Side-chain swaps in a minibinder against a DUF4352 domain-containing protein

The target is a DUF4352 domain-containing protein with the sequence: MKRIAVWVGGIALLVAAWGITQVSPGQELTESSFVETVGIGERAVGRQMAVTVTDVAAAQRISDGTGWAADGSWVVVDVRAEAVTTEEGAVLGLITLVIDGDTYRASERPVSLLRRVLEVGAPTTGSVAFEVPASLRDGEAVIRFTVSDRDWRLDSVVEFPVDLGTLSWDGERELAPVAGGGV

The starting minibinder has the sequence: DDYYEYPNKKGKDPEAIKVVEFTKDFIDKDPNVEFIRAIFFKKKGILLVEIEYFHKKDADVASNFMQKLKKEVKKNFKSVKKFSISYSLILDN

Backbone model:
């Protein structure tokens, strides 16, 4: 568990650094990441966002309430998130499910929390979905939120371990609507 | 310094160049897969690859490709101790 989390943390920093391209790549990949790991239902606080995963469900079919639906091996993750910085919103731009060291990016097909801009003090709620290969339905995984913003050297990672083998893969799931907080 | 990254061609380690180029060549053979970037860190034996998989509907086909790629790279390069792939499915349905 601990060795897998450290290795996956290194991969996340690499993915973030590829977006910048001009930095010192060798040093980025050798530095310790700032990783906060908490359980489902617990609030993880990174440098620019605070995130709680409130539920994780599996399904053979998902829908998003707009008339779109898809069959597959889906993991649906319910999220509450808010920005912790004051002037600029944090963006939910890089949400991943890590299984066996491979990274599965959140699906862009459903209407979801992916790419939402967060505000300070006004939690946003909703879901994200991951399509996973059927052969990996019983693996241990990590749901990961990484800031994909302005300065990769200040990046932090918040993550939530989940055992996919404890989930029921039979059934259907509608993603929660995106709901933003007030002023 | 003991690494190589493509396409930006940073780093100069001769074995890392061979690992990354072999990996890219394997990926380039599949028209459903687009190579985005890769880096190999020789000292840690870590190979990281980013791809986009242009498959119409099937994560299992993408997973099978990734397993085949990992198997062939590790078979040909003993220095590769850990191999991780980051991918997105680009679906057109």

All structures and binding changes here come from a computer model that rates predicted interfaces, not from measurement.

The first round makes the swap R37->K on the binder's second strand, which is predicted to be neutral. Neither positive side chain keeps a steady contact with the target. The pose shifts and binder E52 gains a salt bridge to target R105, with no net benefit, so the starting design remains the parent sequence.

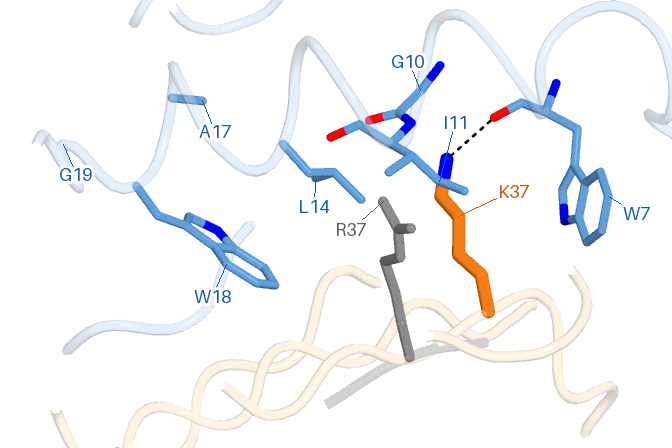
R37->K near target W7, L14 and W18, with the old side chain in gray, the new one in orange and target residues in blue. The close-ups each come from a single predicted structure, whose polar contacts are dashed; the text follows the consensus of the predictions, so the two can differ.

D60->Y, in the binder's second helix, is predicted to be strongly deleterious. The aspartate rests against target P133 and hydrogen-bonds to the backbone of target A134, whereas the tyrosine variant cannot be placed with confidence. A bulky ring probably cannot reproduce that short polar link, and D60 stays.

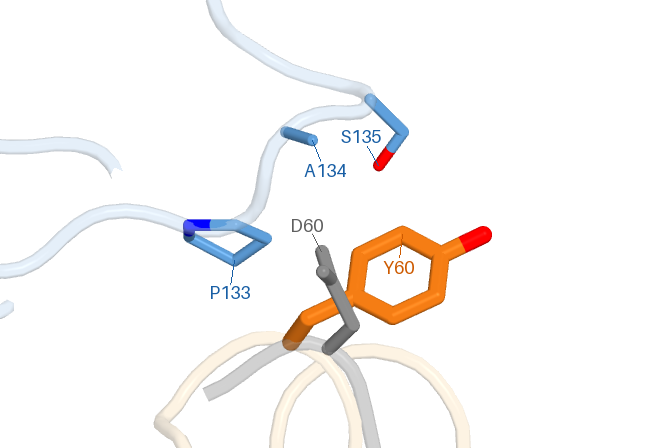
D60->Y beside target P133, A134 and S135, with the variant laid onto the parent's pose.

R37->I scores about level with the parent sequence. Isoleucine finds a hydrophobic partner in target L13, where arginine had none. As the binder shifts, its I46 meets target I20 but its A59 leaves target E131. Gains and losses may cancel, and the swap is not kept.

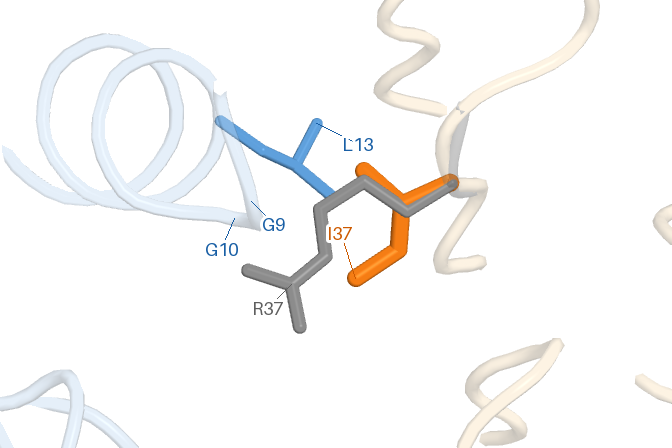
R37->I near target G9, G10 and L13, with the old binder laid onto the new pose.

On the binder's fourth strand, I85->K is far inferior by the score. I85 uses its backbone to hydrogen-bond with target D102 and T103, and the variant has no reliable pose. Lysine has the same backbone groups, so the harm is presumably indirect: losing a branched, hydrophobic side chain may unsettle the strand that presents them.

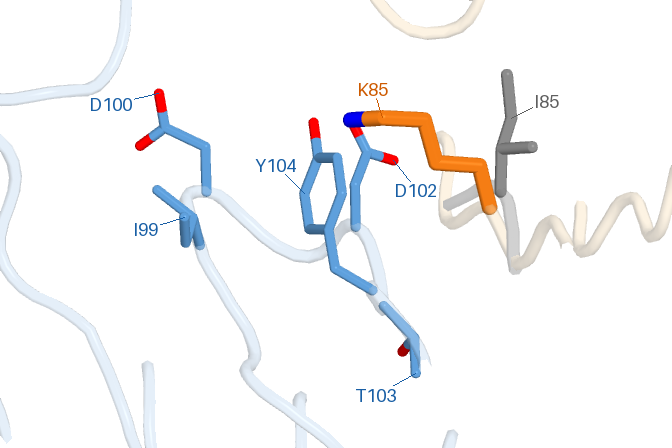
I85->K near target D102, T103 and Y104, with the variant laid onto the parent's pose.

Y87->R, two positions along, is predicted to be strongly deleterious. The tyrosine pairs backbone to backbone with target T103 and lies against target Y104. With arginine, no dependable complex emerges, suggesting that a long, charged side chain is a poor neighbor for the target's aromatic ring.

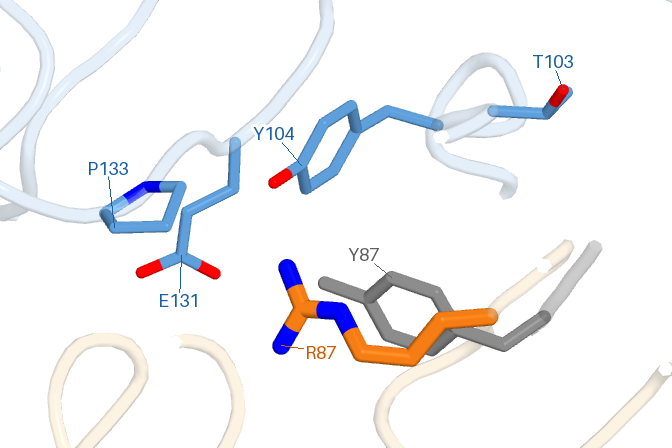
Y87->R with target T103, Y104, E131 and P133.

The next round tries L48->D on the binder's third strand, and it is inferior by the score. Leucine contacts target W18, while the variant's placement is uncertain. A carboxylate is costly to shield from water and aspartate is a poor strand former, so either the interface or the fold could suffer.

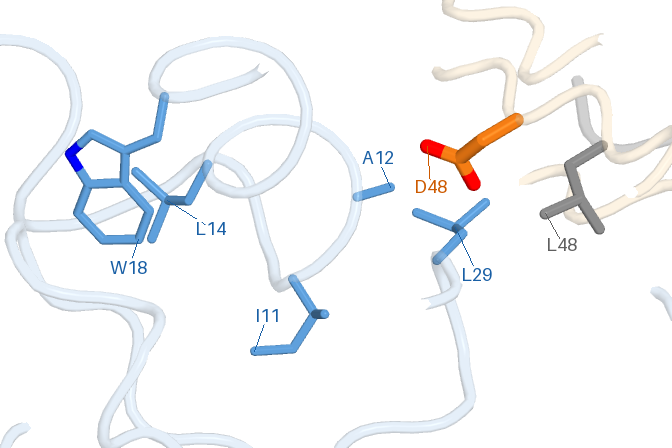
L48->D with target L14, W18 and L29.

For D60->I, the predicted effect is strongly deleterious. Isoleucine might suit target P133, but its side chain cannot hydrogen-bond to the backbone of target A134, and no convincing pose results. Together with the tyrosine variant, this points to a need for aspartate's polar contact. The starting design is still the parent sequence.

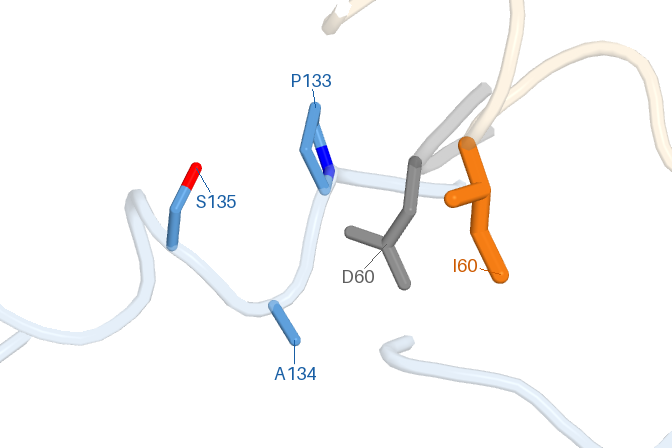
D60->I beside target P133, A134 and S135, with the variant laid onto the parent's pose.

E50->K, on the binder's third strand, is predicted to be beneficial. Charge alone does not explain this, since a salt bridge to target R105 gives way to a lysine lying against that same positive residue. However, the pose shifts and the backbone of binder I51 gains a hydrogen bond to R105, so the new arrangement may outweigh the repulsion. K50 enters the parent sequence.

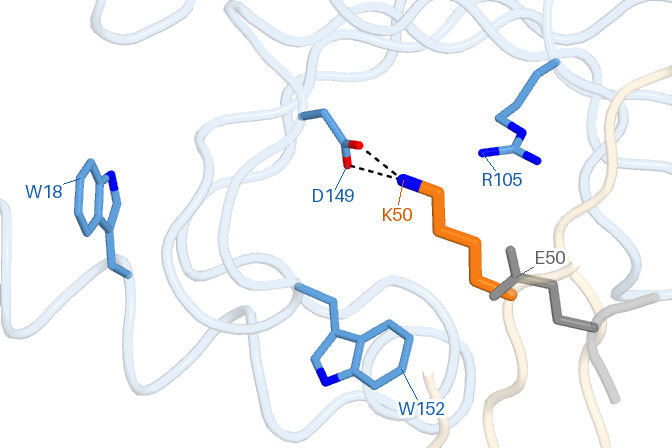
E50->K with target W18, R105, D149 and W152.

In the binder's second helix, S63->H is superior by the score. Serine touches only target P133, while the larger histidine reaches target L136 as well. Binder S86 also gains a hydrogen bond to target R105. Fuller coverage of the nonpolar proline and leucine patch is a likely reason for the gain, and H63 is carried forward with K50.

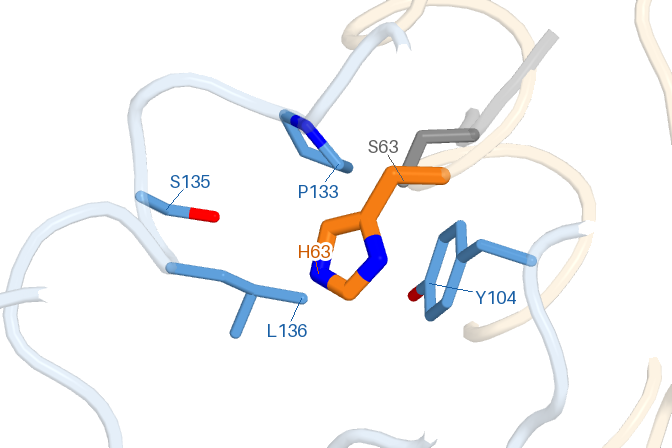
S63->H with target Y104, P133, S135 and L136.

Y87->V is predicted to be strongly beneficial. Like the tyrosine in the current parent sequence, valine makes backbone hydrogen bonds with target T103 and R105 and sits against target Y104. The differences lie elsewhere: the pose shifts, binder H55 hydrogen-bonds to target E131, and binder D60 bonds to both the backbone and side chain of target S135. A compact, strand-favoring residue may let the binder settle more closely while keeping the nonpolar character that arginine lacks. V87 joins the parent sequence.

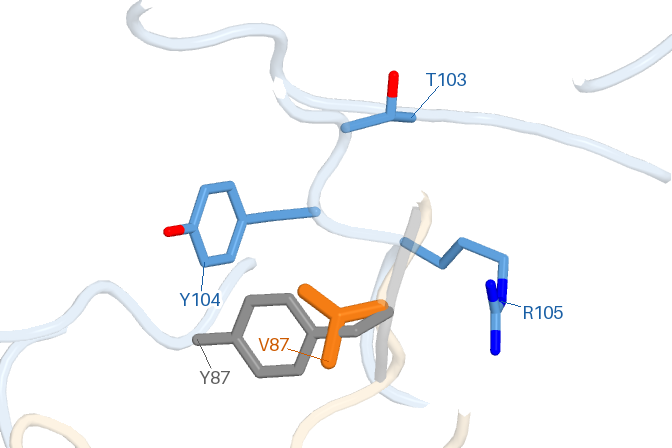
Y87->V beside target T103, Y104 and R105, with the old binder laid onto the new pose.

On the binder's first strand, Y3->W makes little difference to the score. Either ring leans on target P25, although the pose moves. The larger ring finds no additional partner, and Y3 is retained.

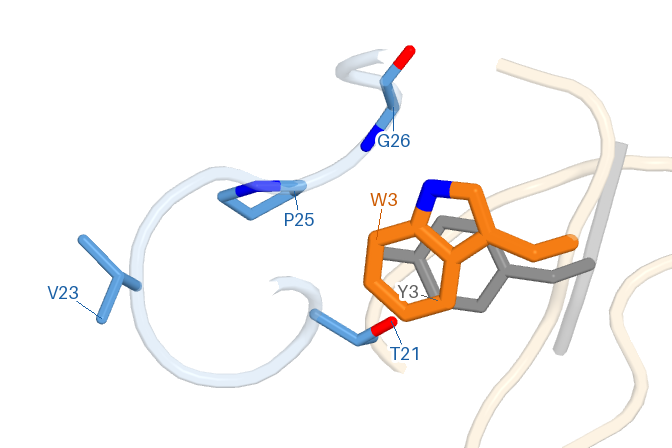
Y3->W with target T21, V23, P25 and G26.

H63->I is predicted to be neutral. Isoleucine preserves the contacts with target P133 and L136 and adds one with target Y104. This suggests that the patch needs covering but does not specifically need an imidazole. The parent sequence keeps H63.

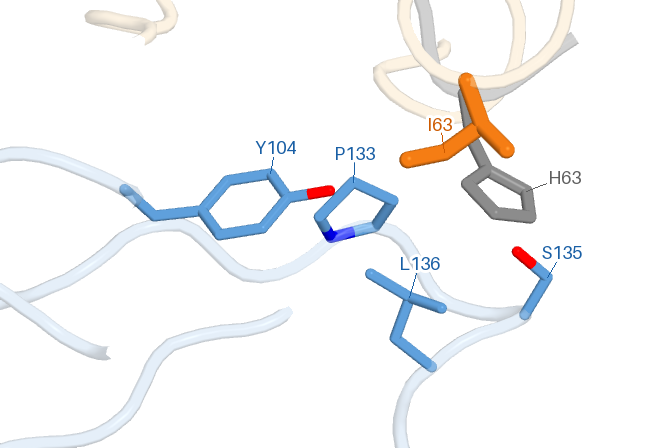
H63->I with target Y104, P133, S135 and L136.

With L91->K, on the binder's fourth strand, the score is essentially unchanged. The backbone hydrogen bond to target R109 survives a shift in pose, and lysine adds a bond to the backbone of target D71. Such bonds compete with water, which may explain the lack of gain. L91 stays.

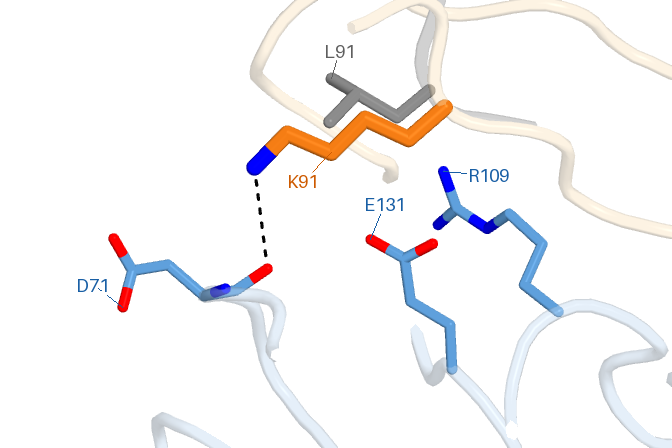
L91->K with target D71, R109 and E131.

E5->K reverses a charge on the binder's first strand and is predicted to be neutral. Glutamate has no lasting partner, and lysine only grazes target D151 and W152. Binder R37 gains a salt bridge to target D149, and binder I46 and L48 meet target L29, yet these additions bring no clear advantage and the swap is set aside.

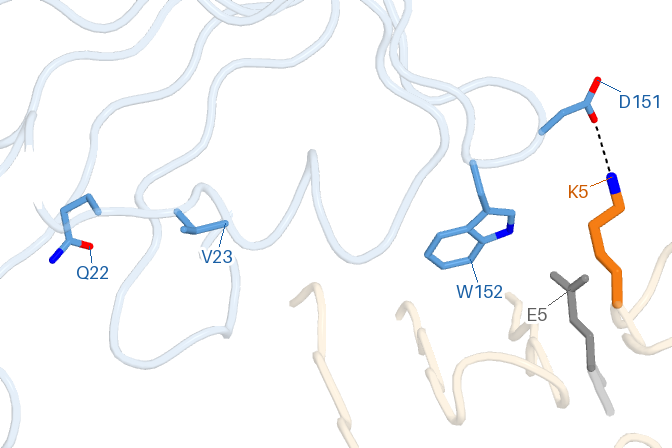
E5->K with target Q22, V23, D151 and W152.

L48->V is neither superior nor inferior by the score. In the present parent sequence, L48 no longer holds a steady target contact, while valine touches target W152 in a shifted pose. The position may tolerate a hydrophobic residue better than aspartate, although the two swaps are tested in different parents. L48 is retained.

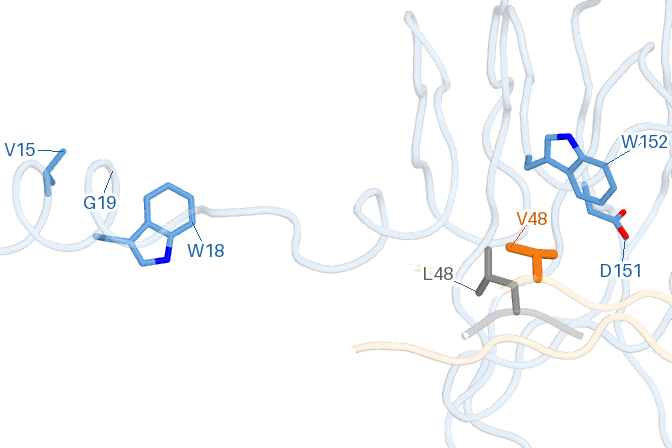
L48->V with target V15, W18, D151 and W152.

The prediction for E5->D is neutral. The pose moves, but neither acidic side chain engages the target consistently, so shortening it appears to leave little to gain or lose. E5 remains.

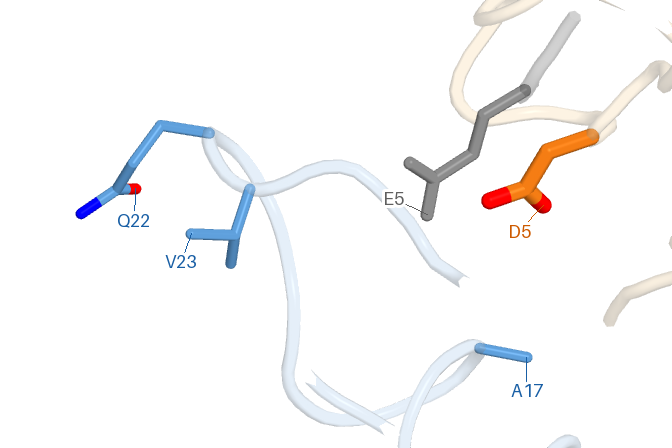
E5->D with target A17, Q22 and V23.

H63->Y scores on a par with the parent sequence and is not adopted. Tyrosine covers target P133 and L136 as histidine does, and a shift brings binder M66 against target Y104. Three quite different side chains thus fare alike here, probably because each reaches the leucine that serine misses.

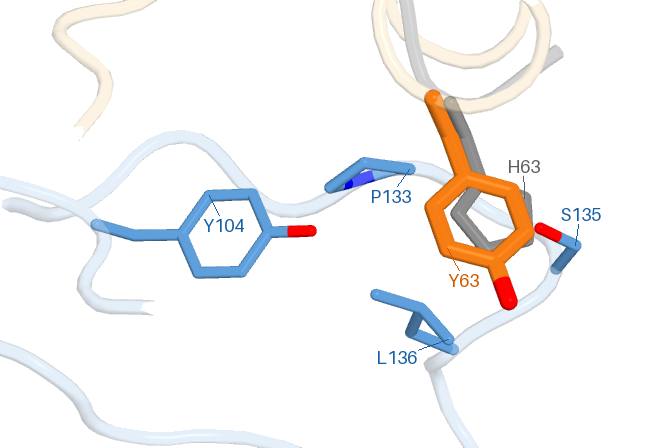
H63->Y with target Y104, P133, S135 and L136.

I46->L, on the binder's third strand, is predicted to be neutral. Isoleucine has no stable partner, whereas leucine meets target T30, and binder F41 gains a contact with target G26. These contacts seem to contribute little, and I46 is kept.

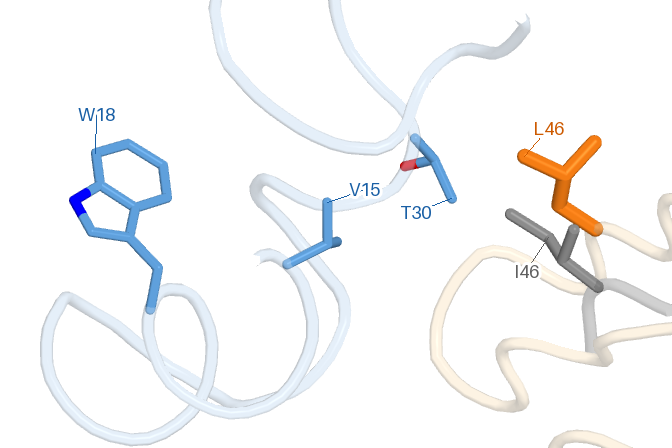
I46->L with target V15, W18 and T30.

The best design overall combines E50->K, S63->H and Y87->V. It is far superior to the start by the score, and its interface is predicted with confidence.

Its sequence is: DDYYEYPNKKGKDPEAIKVVEFTKDFIDKDPNVEFIRAIFFKKKGILLVKIEYFHKKDADVAHNFMQKLKKEVKKNFKSVKKFSISVSLILDN

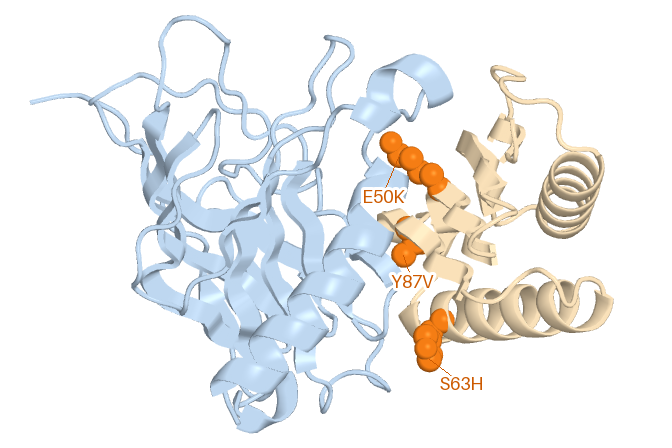
The whole final complex, with the target in pale blue, the binder in pale orange and the side chains that differ from the start as orange spheres.

Against this target, the predictions favor a binder whose fourth strand lies along target G101 to R105, held by backbone hydrogen bonds from binder I85, S86 and V87. Branched hydrophobic side chains suit positions 85 and 87, with valine much preferred to tyrosine beside target Y104. At binder position 50, lysine is favored over glutamate despite the nearby target R105, so a salt bridge there is not worth preserving for its own sake.

The binder's second helix supplies the other main part of the modelled interface. It calls for aspartate at position 60 to hydrogen-bond with target A134 and S135, and for a side chain at 63 large enough to span target P133 and L136, whether histidine, isoleucine or tyrosine. A hydrogen bond from binder H55 to target E131 and a salt bridge from binder K70 to target D102 accompany these contacts, though no swap tests them.

The predictions disfavor lysine at binder position 85, arginine at 87, tyrosine or isoleucine at 60 and aspartate at 48. They are largely indifferent to the swaps tried at positions 3, 5, 37, 46 and 91, even where these add contacts.